Editing a minibinder against a heavy-metal-associated domain

The target is a heavy-metal-associated domain-containing protein from Cyanophyceae.

Target sequence: MMNILQITVDGMSCRGCASKVEAIALDISGVIDCVVNFDKKHAVVRYNAETTTVERIQQTLQTAGYGVQLMVDA

Starting binder sequence: SNPAIAKKIDYLIEKINEAANTGEVSDEELHDLIDEAEDMADNPEGLEEDERRTIEIILETGHEVHEARLRARQG

The two are predicted to dock like this:
């Protein structure tokens, strides 16, 4: 069961940091794809909900030193 | 940075996730959603690079939902 997650990512000081965020996300078991926009501070993550969770993805990026806010419906 | 494009992408993500997680999206609606995403991929004028890559994610996810539905019907 594949899902798509949208998040805001803080702490990317340069475009090279966007590539690092992508690499970190892709290294999480169950994350299949990740698209980061440095200028918008936005990431789209495709993941297998049977293997990982939104919380695990968020915690992994936060442990690496990035601010992460989930984009949830109002 | 076209707001109409961003809004359409958000809509497609929401609907594709709904199709993956619920029975609320018919096979016909899923087909229409995939067609919309394909049309955007085929007409990339005005799309930023991240938007183009996001549309690919939408298409891959939509095709997986479609394949899962076929498998369930066959099984």
């Amino acid at each position: 069961m594949m899902n798509i997650l949208q998040i805001t990512v803080d702490g990317m000081s340069c475009r090279g940091c966007a590539s690092k965020v992508e690499a970190i996300a892709l290294d999480i078991s169950g994350v299949i794809d990740c698209v980061v926009n440095f200028d918008k501070k936005h990431a789209v993550v495709r993941y297998n909900a049977e293997t990982t969770t939104v919380e695990r993805i968020q915690q992994t990026l936060q442990t690496a030193g990035y601010g992460v806010q989930l984009m949830v419906d109002a | 940075s076209n707001p109409a494009i961003a809004k359409k992408i958000d809509y497609l993500i929401e609907k594709i996730n709904e199709a993956a997680n619920t029975g609320e999206v018919s096979d016909e609606e899923l087909h229409d959603l995939i067609d919309e995403a394909e049309d955007m991929a085929d007409n990339p004028e005005g799309l930023e690079e991240d938007e183009r890559r996001t549309i690919e994610i939408i298409l891959e996810t939509g095709h997986e939902v479609h394949e899962a539905r076929l498998r369930a019907r066959q099984g």

All structures and binding outcomes here come from computational prediction, not measurement.

Round 1 makes the binder edits I13E, E48K and I57L. I13 rests on target I4 and Q6, loop residue E48 pairs with target K40, and I57 lies against target I4, D33 and R46. Predicted affinity decreases sharply, and no reliable pose emerges. Putting a charge against a hydrophobic side chain and reversing a salt bridge could both hurt. The starting sequence remains the working design.

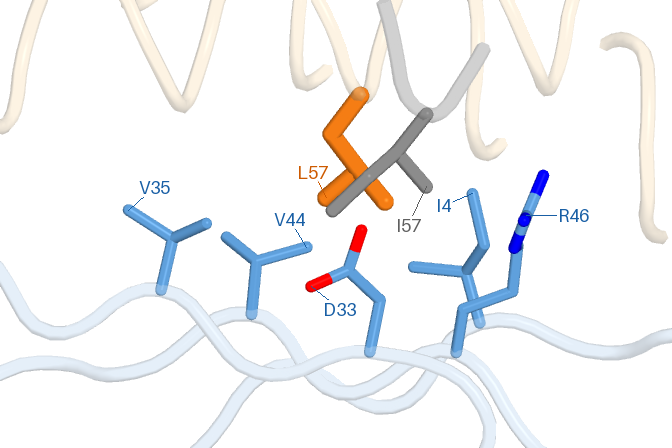
I57L near target I4, D33 and R46, with the old side chain gray, the new one orange and target residues blue. Here and below, any dashes link polar atoms that lie close in one sampled model; some don't hold up in repeat predictions, and the text doesn't count them.

Round 2 tries A6E, D50P and T54V. A6, in helix 1, has no steady partner; in helix 3, D50 hydrogen-bonds to target N37 and pairs with K40, while T54 touches target V44. Predicted affinity increases, and all three edits enter the working design. E6 forms a salt bridge to target K40 as binder positions 48 and 50 lose theirs. P50 rests on target N37, and V54 covers target V35 and V44. Valine plausibly suits these nonpolar strand residues better than threonine, though no edit is tested alone.

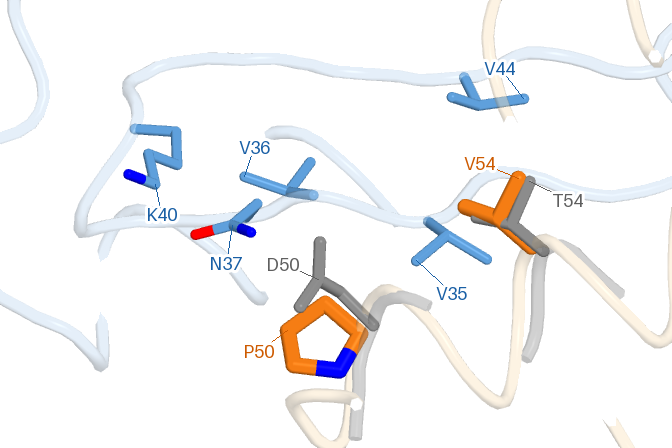
D50P and T54V with target V35, N37, K40 and V44.

Round 3 brings N17I, A20M and I57M. N17 hydrogen-bonds to the backbone of target I4, A20 touches target M1, and I57 contacts target I4, D33, V35 and R46. Predicted affinity is about unchanged, so the working design stays. I17 retains only packing, M20 reaches target M2, N3 and I4, and M57 meets target D33, V44 and R46. The added packing may offset the losses, which include binder E6's salt bridge.

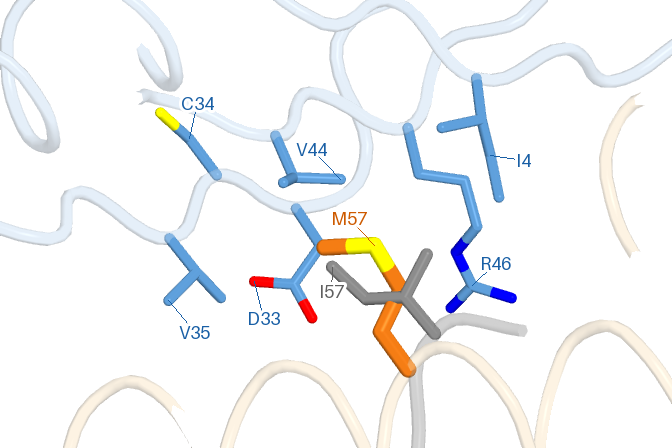
I57M among target D33, V44 and R46.

Round 4 combines P50G, I57F and E64L. P50 touches target N37, I57 sits on the target's strands, and E64 touches target M2 and pairs with R46. The variant is far inferior by the score and has no dependable pose. Glycine may loosen the helix, and phenylalanine may crowd the strands.

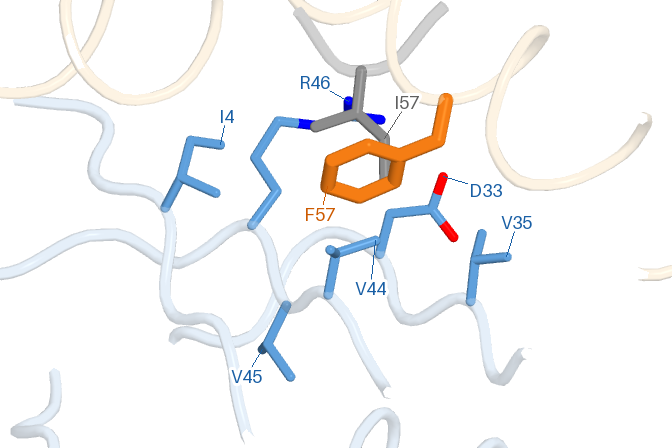
I57F beside target I4, V35 and R46.

Round 5 tests E6I, N21F and E48G. E6 pairs with target K40, while N21 and E48 hydrogen-bond to target N3 and N37, respectively. Predicted affinity decreases greatly. I6 still touches target K40, F21 only grazes target N3, and G48 has no steady partner. The lost polar contacts probably outweigh a new hydrogen bond from binder E51 to target N37.

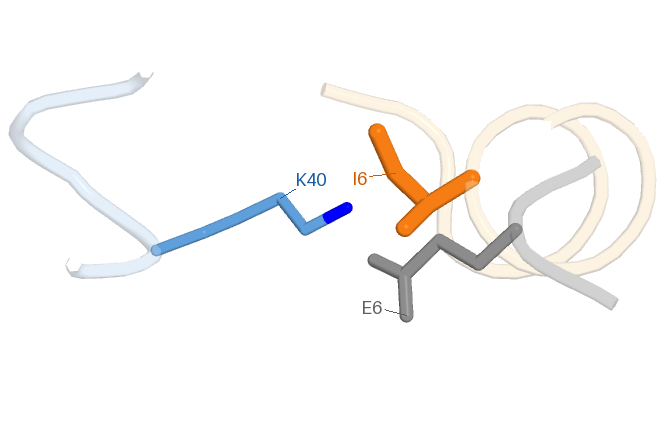
E6I next to target K40.

Round 6 makes A20L, P50D and R53A. A20 and P50 touch target M1 and N37; R53 pairs with target E22, bonds to the C34 backbone and leans on V35. The result is inferior by the score. L20 meets target M2 and N3, D50 hydrogen-bonds to target N37, and A53 keeps only target V35. Losing the arginine's polar anchors is a likely cost.

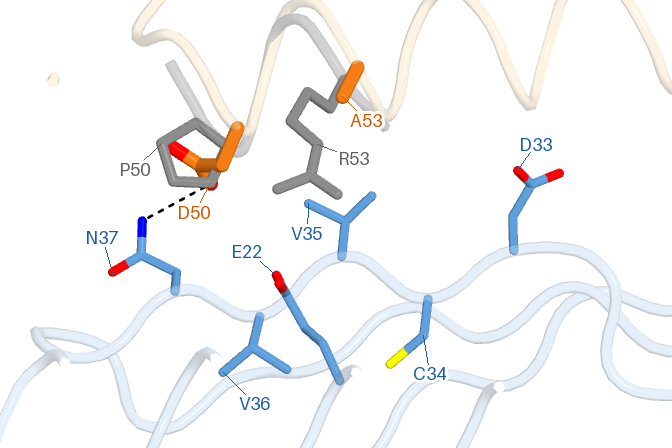
P50D and R53A with target E22, C34, V35 and N37.

Round 7 tries E6I, E14K and P50R. E6 pairs with target K40, E14 lies near the like-charged target D73, and P50 touches target N37. Predicted affinity decreases steeply. K14 now contacts target D73 and R50 bonds to the target V36 backbone, but I6 scarcely reaches target K40. The new contacts apparently cannot replace the salt bridge, the proline or both.

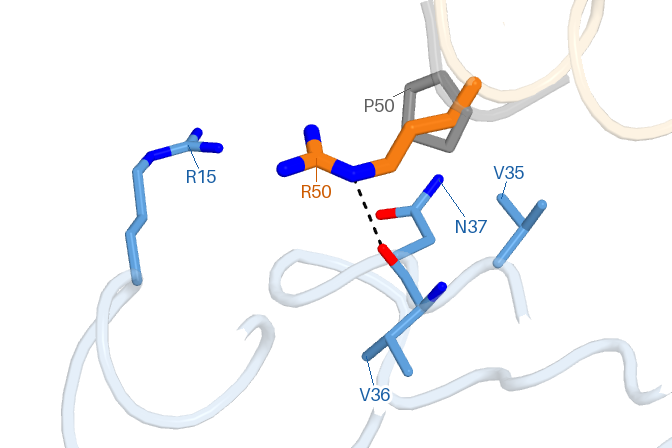
P50R alongside target V35, V36 and N37.

Round 8 introduces E48T, I57R and E64F. E48 bonds to target N37, and both I57 and E64 contact target R46. By the score, the variant is far inferior, and its placement is uncertain. Arginine at 57 would put a positive charge on a largely nonpolar patch beside target R46, which may disrupt docking.

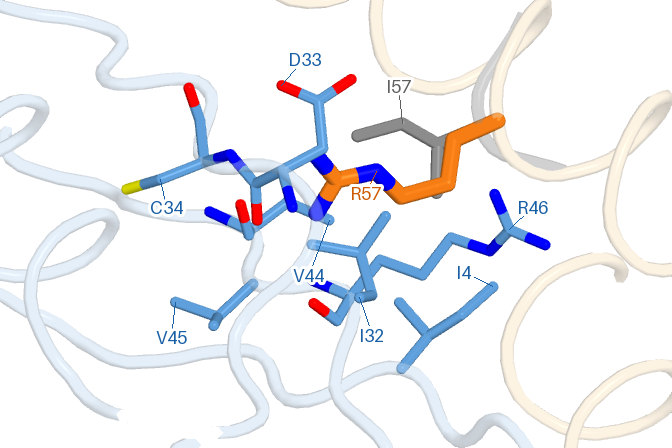
I57R, overlaid on the working design's pose, near target I4, D33 and R46.

Round 9 makes A20L, E48I and T61E. A20 touches target M1, E48 bonds to target N37, and T61 touches target I4 and bonds to R46. Predicted affinity holds roughly level, and the edits are not kept. L20 meets target I4, and I48 just brushes target N37. E61 gains a salt bridge to target R46 while binder E64 loses its own, suggesting an even trade.

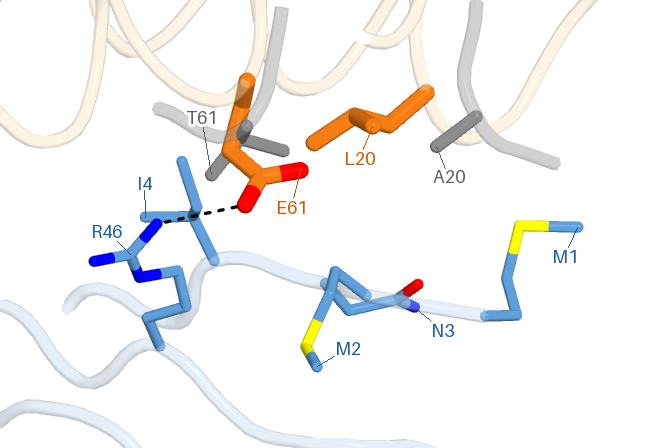
T61E and A20L with target M2, I4 and R46.

Round 10 tests I13K, R53Y and V54Y. I13 covers target I4 and Q6, R53 holds target E22 and C34, and V54 covers target V35 and V44. A large decrease in predicted affinity follows, with no trustworthy pose. The tyrosines may be too bulky, and lysine may fit poorly against target I4.

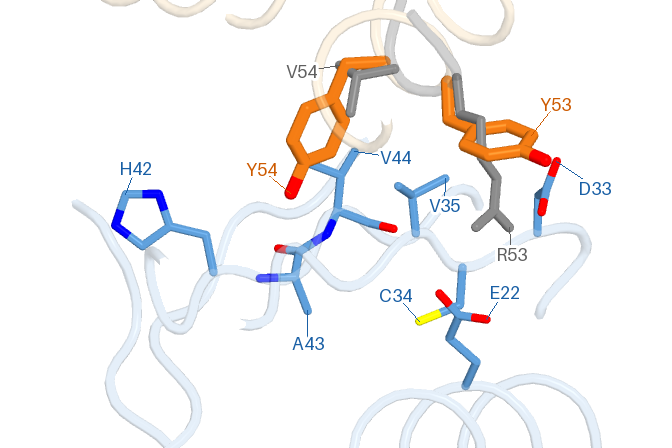
R53Y and V54Y, overlaid on the working design's pose, near target E22, V35 and V44.

Round 11 combines E48Y, P50K and E64K. E48 and P50 contact target N37, and E64 contacts target M2 and R46. This variant is far inferior by the score. K50 reaches target E22 and the V36 backbone, but Y48 and K64 find no steady partners. Their lost contacts, or the loss of proline's rigidity, may be responsible.

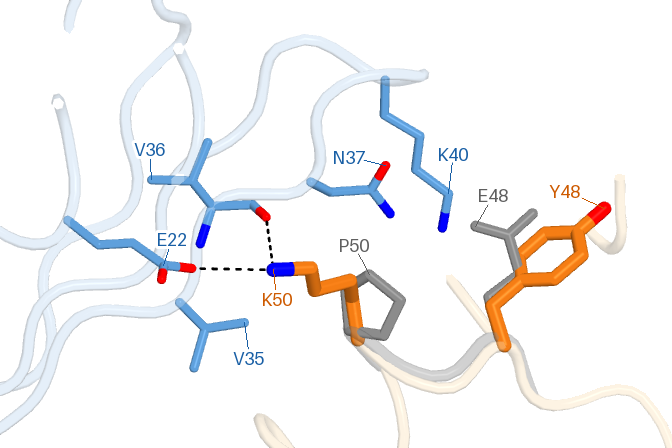
P50K and E48Y with target E22, V36 and N37.

Round 12 tries E6M, N21D and P50A, at positions contacting target K40, N3 and N37, respectively. Predicted affinity decreases. Each new residue keeps its partner, but methionine cannot form a salt bridge. Binder E48 pairs with target K40 instead, so the contacts do not clearly explain the decline.

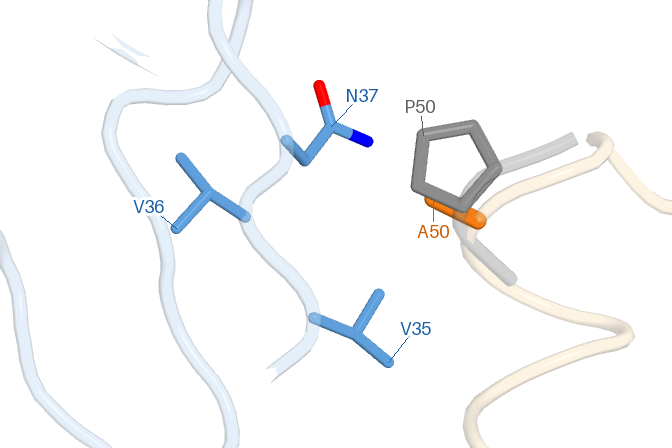
P50A beside target V35, V36 and N37.

Round 13 makes I13Y, N17H and I57V, all at positions touching target I4. Predicted affinity decreases sharply, and the complex has no well-defined arrangement. Reshaping these side chains together probably spoils the fit around that residue.

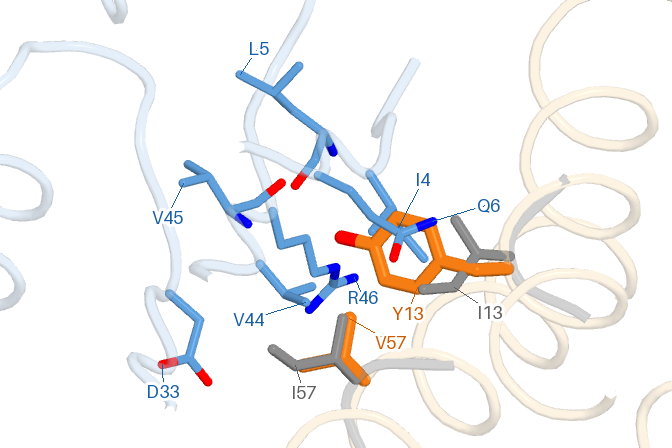
I13Y and I57V, overlaid on the working design's pose, near target I4, Q6 and V44.

Round 14 brings D10S, E60D and E64R. D10 grazes target Q6, E60 pairs with target R46 near the acidic D33, and E64 contacts target M2 and R46. The variant is far superior by the score and becomes the working design. S10 hydrogen-bonds to target Q6, and the shorter D60 keeps its salt bridge without approaching target D33. R64 rests on target M2 despite the like-charged R46 nearby, and binder N21 gains a bond to the target M2 backbone. Better hydrogen bonding and less acidic repulsion may explain the gain, but the contributions cannot be separated.

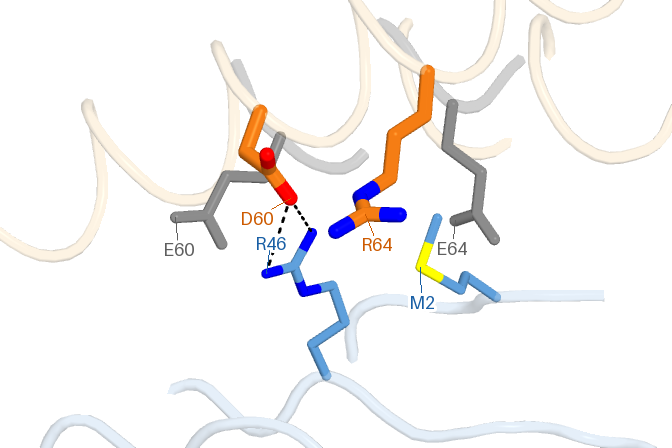
E64R and E60D with target M2 and R46.

Round 15 tests E48T, T61D and R64Q. E48 bonds to target N37, T61 contacts target I4 and R46, and R64 rests on target M2. Predicted affinity decreases greatly. D61 pairs with target R46, but T48 and Q64 hardly reach the target, and binder N21 loses its backbone bond. A looser hold on target M2 may contribute.

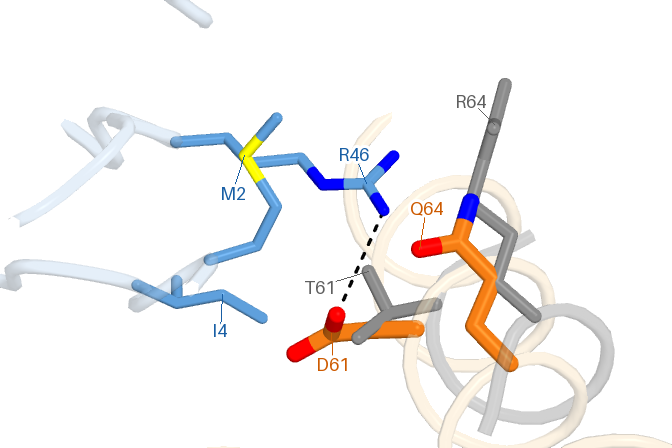
T61D and R64Q near target M2, I4 and R46.

Round 16 tries S10T, A20W and P50R. S10 bonds to target Q6, A20 grazes target M1 and M2, and P50 touches target N37. The result is far inferior by the score. W20 lies against target M2 and R50 bonds to the target V36 backbone, but T10 loses the hydrogen bond and binder N21 releases the target M2 backbone. These losses, with the missing proline, plausibly outweigh the gains.

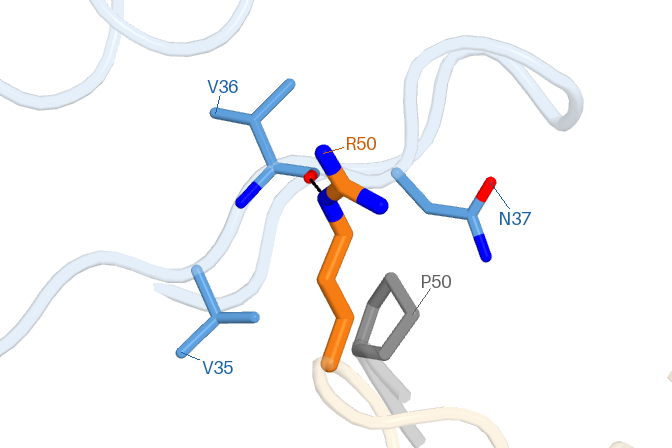
P50R with target V35, V36 and N37.

The best design overall comes from round 14. It carries A6E, D10S, D50P, T54V, E60D and E64R, and its predicted affinity is far above that of the start.

Final binder sequence: SNPAIEKKISYLIEKINEAANTGEVSDEELHDLIDEAEDMADNPEGLEEPERRVIEIILDTGHRVHEARLRARQG

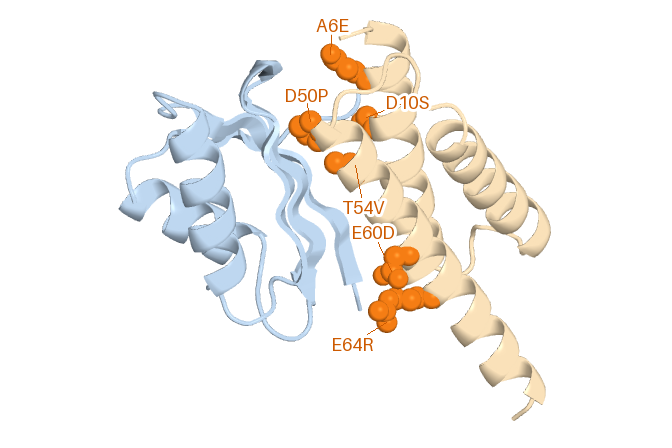
The final complex, with the target pale blue, the binder pale orange and side chains changed from the start as orange spheres.

The predictions favor medium-sized aliphatic side chains at binder positions 13, 54 and 57, covering target I4, V35 and V44. Charged or aromatic replacements there always accompany a loss of reliable docking, although M57 is tolerated in one combination. Around this core, they favor salt bridges from binder E6, R53 and D60 to target K40, E22 and R46, and hydrogen bonds from binder S10, N17, N21 and T61 to target Q6, I4, N3 and R46, respectively. They also favor binder P50 against target N37 and binder R64 against target M2.

Trading those residues for extra contacts is best avoided: every variant that replaces E6 or P50 is predicted to bind less well, and none with a larger residue at binder position 20 improves. Because the edits come in groups, these preferences for single positions remain inferences.